The starting design is a 94-residue minibinder set against a winged helix-turn-helix domain-containing protein from Legionellales. All structures and binding effects described here are computed rather than measured.

Target sequence: MEINNSCSNSLSTQRKKILKHFEKCPQLSTMQARNDLGILHPGGRIMELRKKGYEIVTHWISEPDSNGDIHRIGLYVYQGKGE

Starting design: SERIRIAAYYLSDPLADQLYKAEKAGSEEEEDRFASIIVKMMIEDMKRNGIEPDNLDTISSIIKISLSDIDTEFSRKFARRVERKGEKYIRENN

Predicted structure:
Amino acid sequence: MEINNSCSNSLSTQRKKILKHFEKCPQLSTMQARNDLGILHPGGRIMELRKKGYEIVTHWISEPDSNGDIHRIGLYVYQGKGE
Amino acid sequence: SERIRIAAYYLSDPLADQLYKAEKAGSEEEEDRFASIIVKMMIEDMKRNGIEPDNLDTISSIIKISLSDIDTEFSRKFARRVERKGEKYIRENN
Repeated sequence: MEINNSCSNSLSTQRKKILKHFEKCPQLSTMQARNDLGILHPGGRIMELRKKGYEIVTHWISEPDSNGDIHRIGLYVYQGKGE
Repeated sequence: SERIRIAAYYLSDPLADQLYKAEKAGSEEEEDRFASIIVKMMIEDMKRNGIEPDNLDTISSIIKISLSDIDTEFSRKFARRVERKGEKYIRENN
């Protein structure tokens, strides 16, 4: 019997974490997803949630890194779920 | 390398966004337009990160890493379209 650890932060779990975050705050940046939720690539999860009927708008914001270089990251804003 | 991973990290969210738009639009013309937007972003990001956009293997690596969490038939087709446009850029600018 093999122990399968691939599901400890599965894509399904990641989507649930995003939705739980939206229950408290309708905004989630790429860096918040990474730092607070452990989701390295939130864009894919947002795409999946959109396909499930969650209305989420993407804004692109600028963020300097530790070297002062400006980077484009996502800011995701939850609008509600369609019928 | 590290610079490639950084470039792919920042491209991953825009790539997912254009991929979604391309799939939703459902036409080859729109898929091509969204792929072109990504190629332009990728080239700009590569240059900003000190990566010369003159090597298809590098472009392919960035795309593959950027899509590491997304593996569908459509995502693979879209990735190939972005890759072909990157190849065209290399050919036209080198």

The binder's first helix supplies most of the interface, running from Tyr9 and Tyr10, beside the target's Leu40 and His71, to Tyr20 and Glu23, beside the target's Lys51. The second helix faces the target's Arg72, and a binder loop adds Asp69 and Ile70. Each round is compared with the baseline, the best design so far.

## Round 1: positions 20 and 21

The Tyr20→Trp/Lys21→Gln variant's engagement with the target likely remains steady. Tryptophan lies against the target's Met47, Arg50 and Lys51, as tyrosine does, while neither residue at position 21 makes a lasting contact. The starting design remains the baseline.

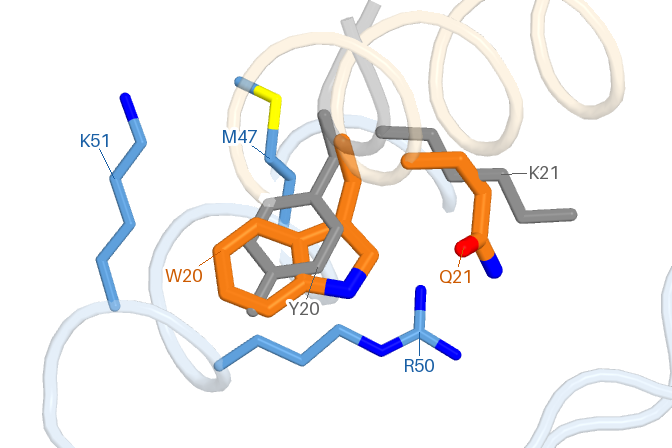
Tyr20→Trp/Lys21→Gln, with old side chains gray, new ones orange, and the target's Met47, Arg50 and Lys51 blue. Here and below, any dashes link polar atoms that lie close in one sampled model; the text counts only contacts that most of the models share.

## Round 2: position 10

Due to Tyr10→Phe, the interaction is predicted to be undermined. The ring loses its hydroxyl but still rests on the target's His71 and Ile73, so the contacts do not explain the decline. The mutation is dropped.

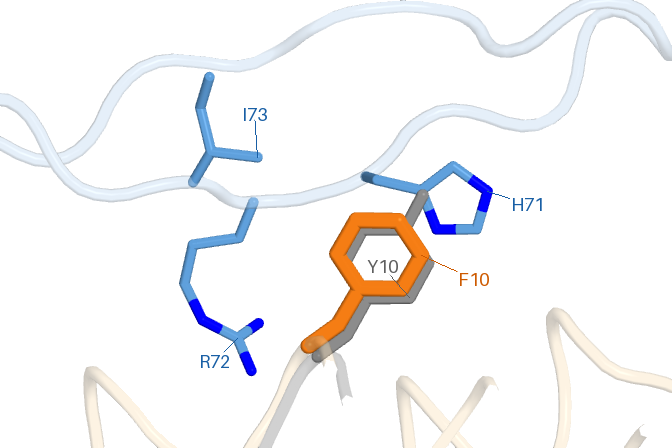
Tyr10→Phe beside the target's His71, Arg72 and Ile73.

## Round 3: position 10

If the binder takes on Tyr10→Thr, its engagement will likely be greatly impaired. Threonine gives up the target's His71 and Ile73 and only grazes Arg72, while the binder's Tyr9 comes off the target's Arg34. This side chain is probably too short to replace the ring.

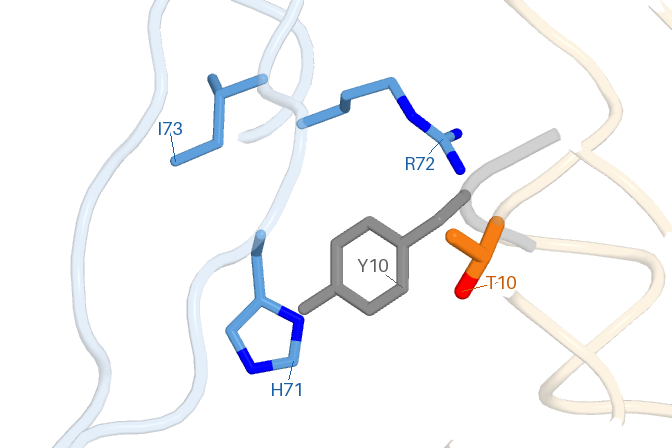
Tyr10→Thr with the target's His71, Arg72 and Ile73.

## Round 4: positions 20 and 23

The Tyr20→Leu/Glu23→Ala variant's engagement likely fades sharply. The pair removes both the ring covering the target's Met47, Arg50 and Lys51 and the salt bridge to that lysine. The variant cannot be placed reliably on the target, so its new contacts are unknown, and this round cannot apportion the blame.

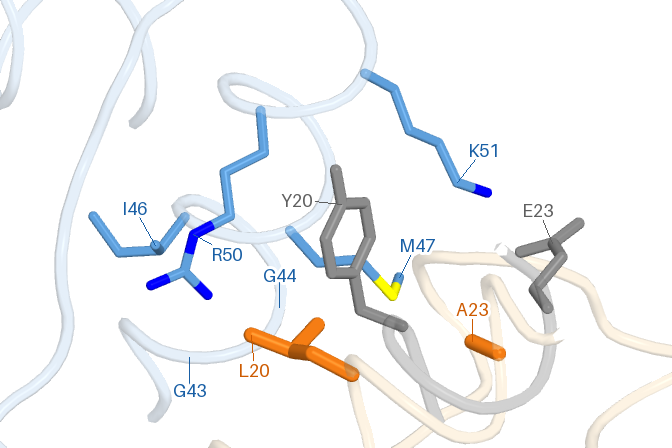
Tyr20→Leu/Glu23→Ala laid onto the baseline's pose, near the target's Met47, Arg50 and Lys51.

## Round 5: position 12

Due to Ser12→Ile, the modelled interaction is severely undermined. This first-helix serine both touches the target's His41 and hydrogen-bonds to it. Isoleucine keeps the contact but has no hydroxyl for the bond, suggesting that a small polar residue fits better.

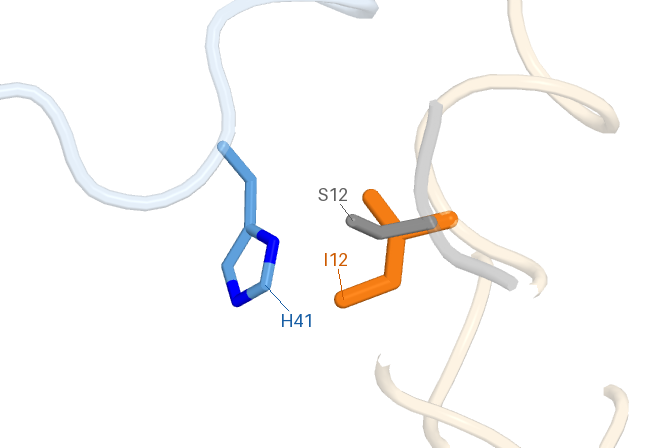
Ser12→Ile against the target's His41.

## Round 6: position 69

If the binder takes on Asp69→Ala, its engagement will likely be much weaker. The loop residue still touches the target's His41 but loses its salt bridge and backbone hydrogen bond to Arg45. Among other shifts, the binder's Ile70 picks up a backbone bond to that arginine, and its Asp45 loses a salt bridge to the target's Arg72. The new contacts apparently cannot replace the charge pairing.

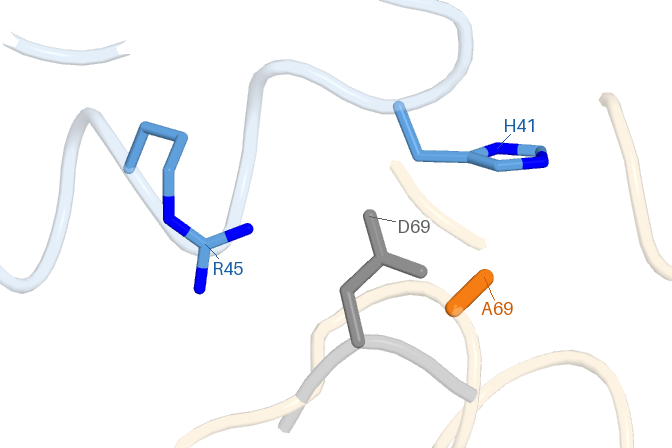
Asp69→Ala with the target's His41 and Arg45.

## Round 7: position 10

The Tyr10→Asn variant's engagement likely fades. Asparagine touches and hydrogen-bonds to the target's His71 but misses Ile73, and the binder's Tyr9 again leaves the target's Arg34. A polar bond seems a poor trade for the ring's broad surface.

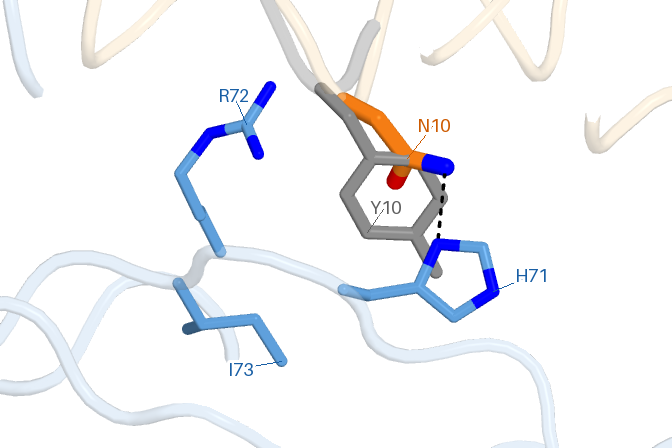
Tyr10→Asn near the target's His71, Arg72 and Ile73.

## Round 8: position 19

Due to Leu19→Phe, the interaction is expected to be badly undermined. Both side chains reach from the first helix to the target's Met47, but the binder's Asp69 now loses contact with the target's His41. The larger ring may disturb the loop's fit. The baseline is still the starting design.

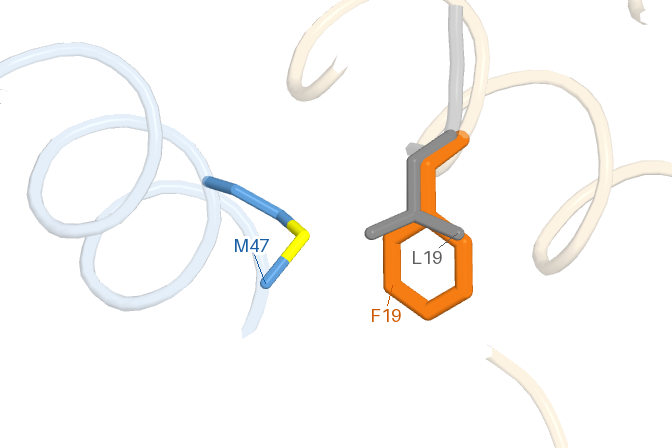
Leu19→Phe against the target's Met47.

## Round 9: positions 7 and 10

If the binder takes on Ala7→Leu/Tyr10→Phe, its engagement will likely be enhanced. Phe10 reaches the target's Met31 as well as His71 and Ile73. The binder's Tyr9 gains a hydrogen bond to the backbone of the target's Leu40, though Ser12 loses its packing against the target's His41.

Since Tyr10→Phe alone fares worse, Leu7 makes the difference in this pairing. It has no lasting target contact, so it may act by adjusting how the first helix sits. Both mutations enter the baseline.

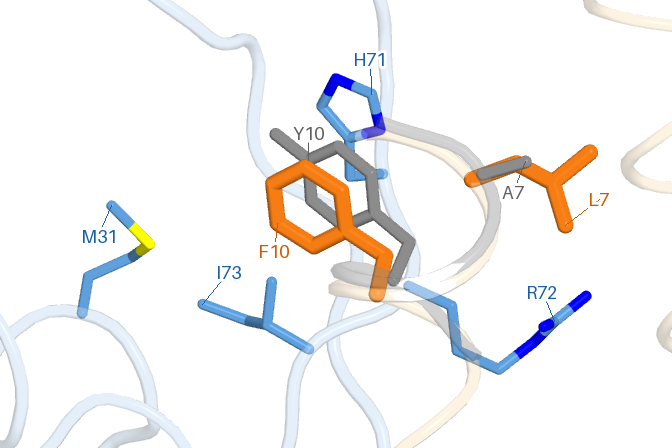
Ala7→Leu/Tyr10→Phe with the target's Met31, His71, Arg72 and Ile73.

## Round 10: positions 14 and 16

The Pro14→Ala/Ala16→Leu variant's engagement likely fades steeply. These positions still meet the target's Trp60 and Gly43, respectively, but contacts change along the helix. The binder's Asp17 gains a hydrogen bond to the target's Thr58, Ser12 loses its bond to the target's His41, and Tyr20 and Glu23 release the target's Lys51. Either mutation could be shifting the helix, and neither is kept.

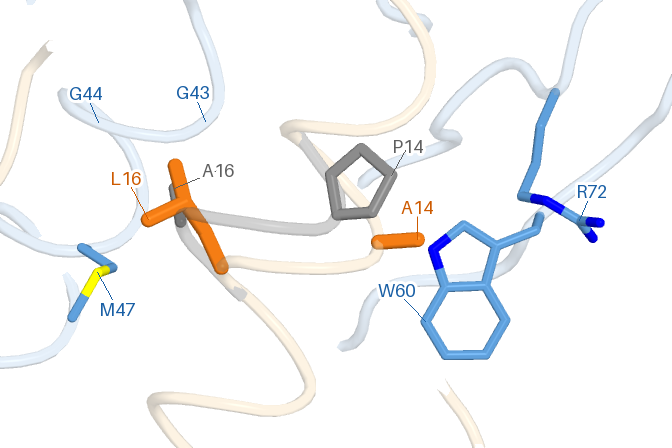
Pro14→Ala/Ala16→Leu near the target's Gly43, Gly44 and Trp60.

## Round 11: position 70

Due to Ile70→Gln, the predicted interaction is undermined. The binder's loop isoleucine nestles against the target's Gly44 and Met47, whereas glutamine only brushes them and Arg45. A polar amide probably suits this nonpolar patch less well.

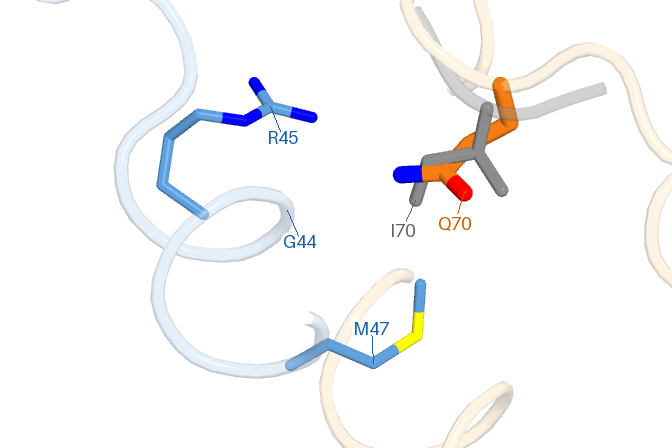
Ile70→Gln beside the target's Gly44, Arg45 and Met47.

## Round 12: position 20

If the binder takes on Tyr20→Trp alone, its engagement will likely be preserved. The target's Met47, Arg50 and Lys51 stay covered, and the binder's Asp17 gains a hydrogen bond to the target's Thr58 without evident benefit. Either ring seems adequate, and the baseline keeps tyrosine.

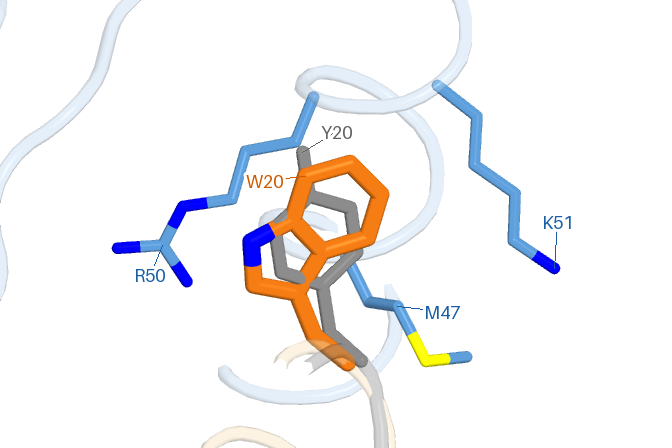
Tyr20→Trp over the target's Met47, Arg50 and Lys51.

## Round 13: position 13

With Asp13→Glu, the computed interaction is essentially undisturbed. From the middle of the first helix, glutamate keeps the hydrogen bonds to the target's Thr30, Tyr76 and Gly43 backbone, and adds packing against Thr30 and Pro42. The site appears to accept a longer acid, but Asp13 stays.

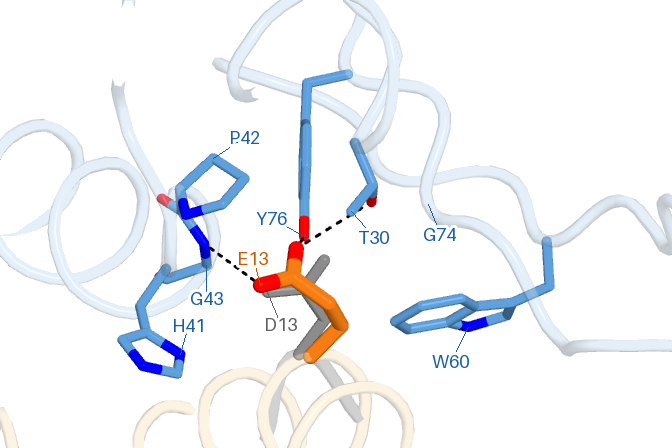
Asp13→Glu among the target's Thr30, Pro42, Gly43, Trp60 and Tyr76.

## Round 14: position 41

The Met41→Trp variant's engagement likely intensifies. From the second helix, methionine touches only the target's Arg72, while tryptophan also reaches Trp60. Its broad ring plausibly fills more of the space beside both. The binder's Tyr9 also trades its bond with the target's Leu40 for a backbone hydrogen bond to Arg34. Trp41 joins the baseline.

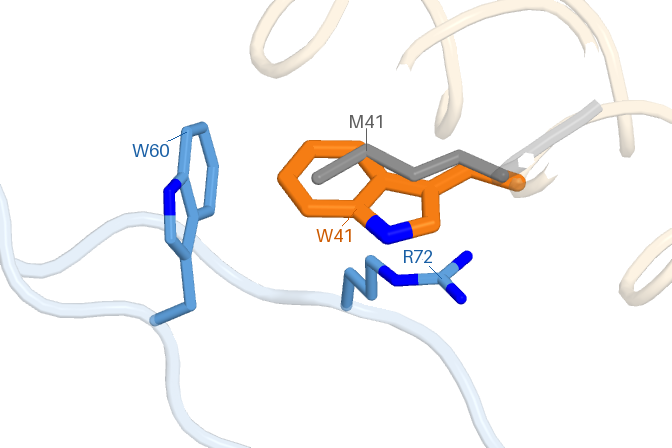
Met41→Trp against the target's Trp60 and Arg72.

## Round 15: position 23

Due to Glu23→Ser, the interaction is predicted to be severely undermined. Serine lacks the charge and reach for glutamate's salt bridge to the target's Lys51. That loss is a plausible cause, though no dependable bound arrangement emerges to confirm it.

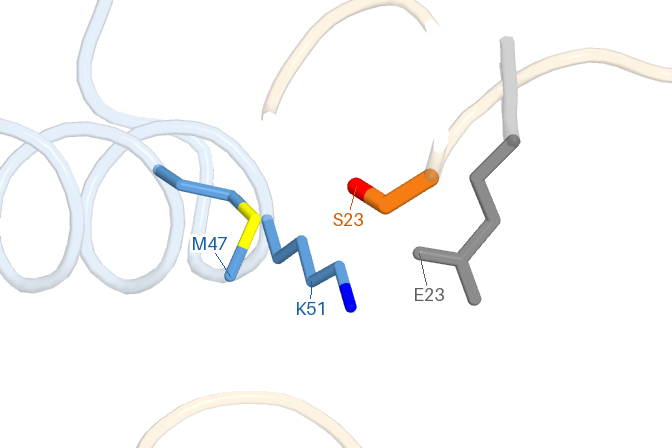
Glu23→Ser laid onto the baseline's pose, near the target's Met47 and Lys51.

## Round 16: position 10

If the binder takes on Phe10→Val, its engagement will likely be greatly impaired. Valine keeps the target's His71 but loses Met31 and Ile73. Like threonine, it is short and branches next to the backbone, which may cost both reach and helix stability.

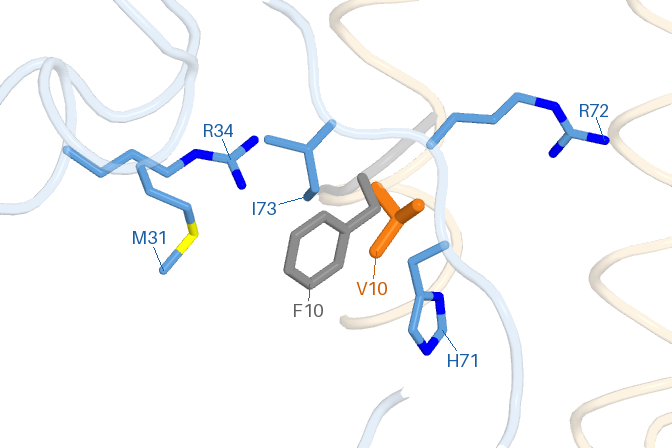
Phe10→Val near the target's Met31, His71 and Ile73.

## Round 17: position 9

The Tyr9→Asp variant's engagement likely intensifies. Aspartate retains the backbone hydrogen bond to the target's Arg34 and the contacts with Leu40 and His41. It also hydrogen-bonds to that histidine, while the binder's Ser12 stops doing so and Asp13 loses its packing against the target's Gly43. A carboxylate may be the better partner for the histidine, especially with an arginine nearby. Asp9 is carried forward.

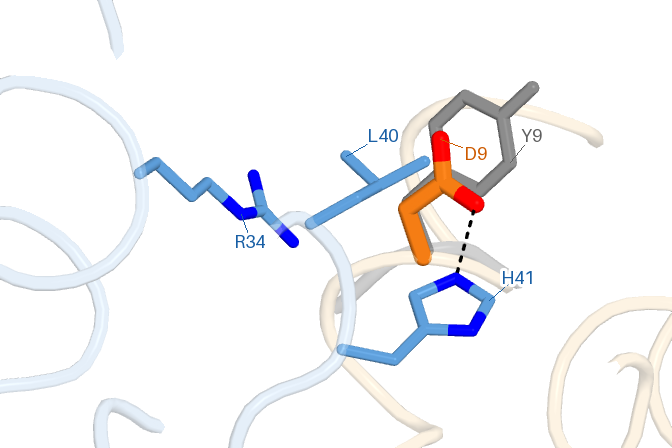
Tyr9→Asp with the target's Arg34, Leu40 and His41.

## Round 18: positions 10 and 13

Due to Phe10→Asn/Asp13→Gln, the modelled interaction is heavily undermined. The pair removes the ring lying on the target's Met31, Arg34, His71 and Ile73, along with the acid bonded to its Thr30, Tyr76 and Gly43. The variant's placement is too uncertain to read new contacts, and the two effects cannot be separated.

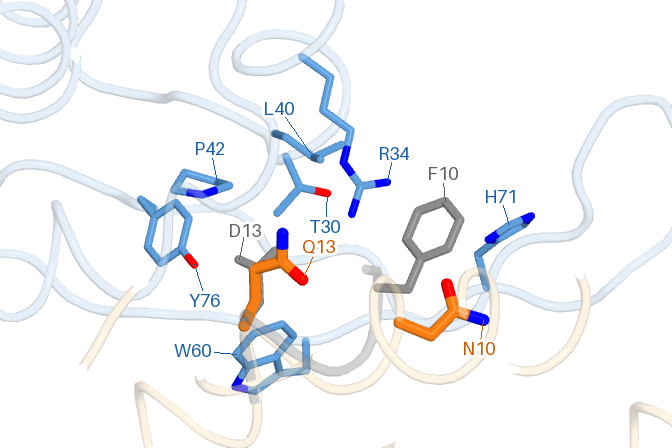
Phe10→Asn/Asp13→Gln with the target's Thr30, Arg34, His71 and Tyr76.

## Round 19: position 13

If the binder takes on Asp13→Met, its engagement will likely be far weaker. Methionine still touches the target's Thr30, Pro42 and Trp60 but makes none of aspartate's hydrogen bonds. Since glutamate is tolerated, the carboxylate probably matters more than exact length.

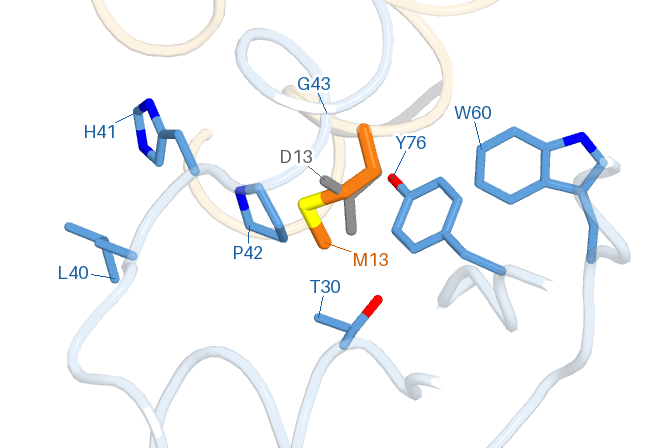
Asp13→Met among the target's Thr30, Pro42, Trp60 and Tyr76.

## The final design

The best design is the baseline from round 17, carrying Ala7→Leu/Tyr9→Asp/Tyr10→Phe/Met41→Trp. It is predicted to engage the target far better than the start, and its interface is modelled with confidence.

Final sequence: SERIRILADFLSDPLADQLYKAEKAGSEEEEDRFASIIVKWMIEDMKRNGIEPDNLDTISSIIKISLSDIDTEFSRKFARRVERKGEKYIRENN

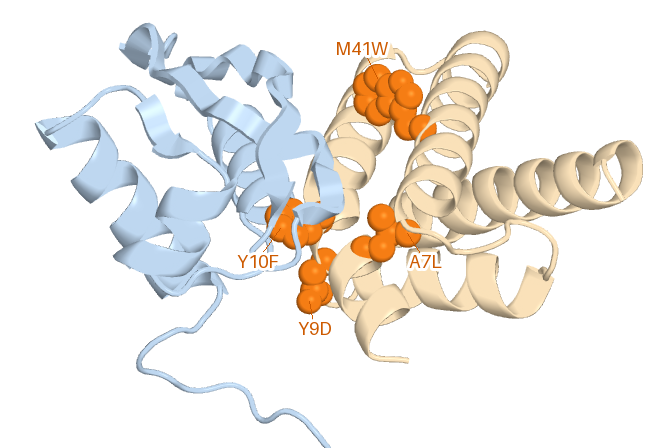
The final complex, with the target pale blue, the binder pale orange, and side chains that differ from the start as orange spheres.

## What the target wants

The predictions favor a first helix that combines well-placed acids with aromatic rings. The acids are Asp9 for the target's His41, aspartate or glutamate at 13 for its Thr30, Tyr76 and Gly43 backbone, and Glu23 for its Lys51. The rings are Phe10, accompanied by Leu7, over the target's Met31, His71 and Ile73, and tyrosine or tryptophan at 20 over its Met47, Arg50 and Lys51. Beyond that helix, they favor Trp41 against the target's Trp60 and Arg72, and a loop with acidic Asp69 facing the target's Arg45 and nonpolar Ile70 on its Gly44 and Met47.

They disfavor removing the acids at binder positions 13, 23 or 69, shrinking the ring at 10, or putting a polar amide at 70. Added bulk also needs care: Ser12→Ile, Leu19→Phe and the Pro14→Ala/Ala16→Leu pair all keep touching the target, yet are predicted to bind much less well.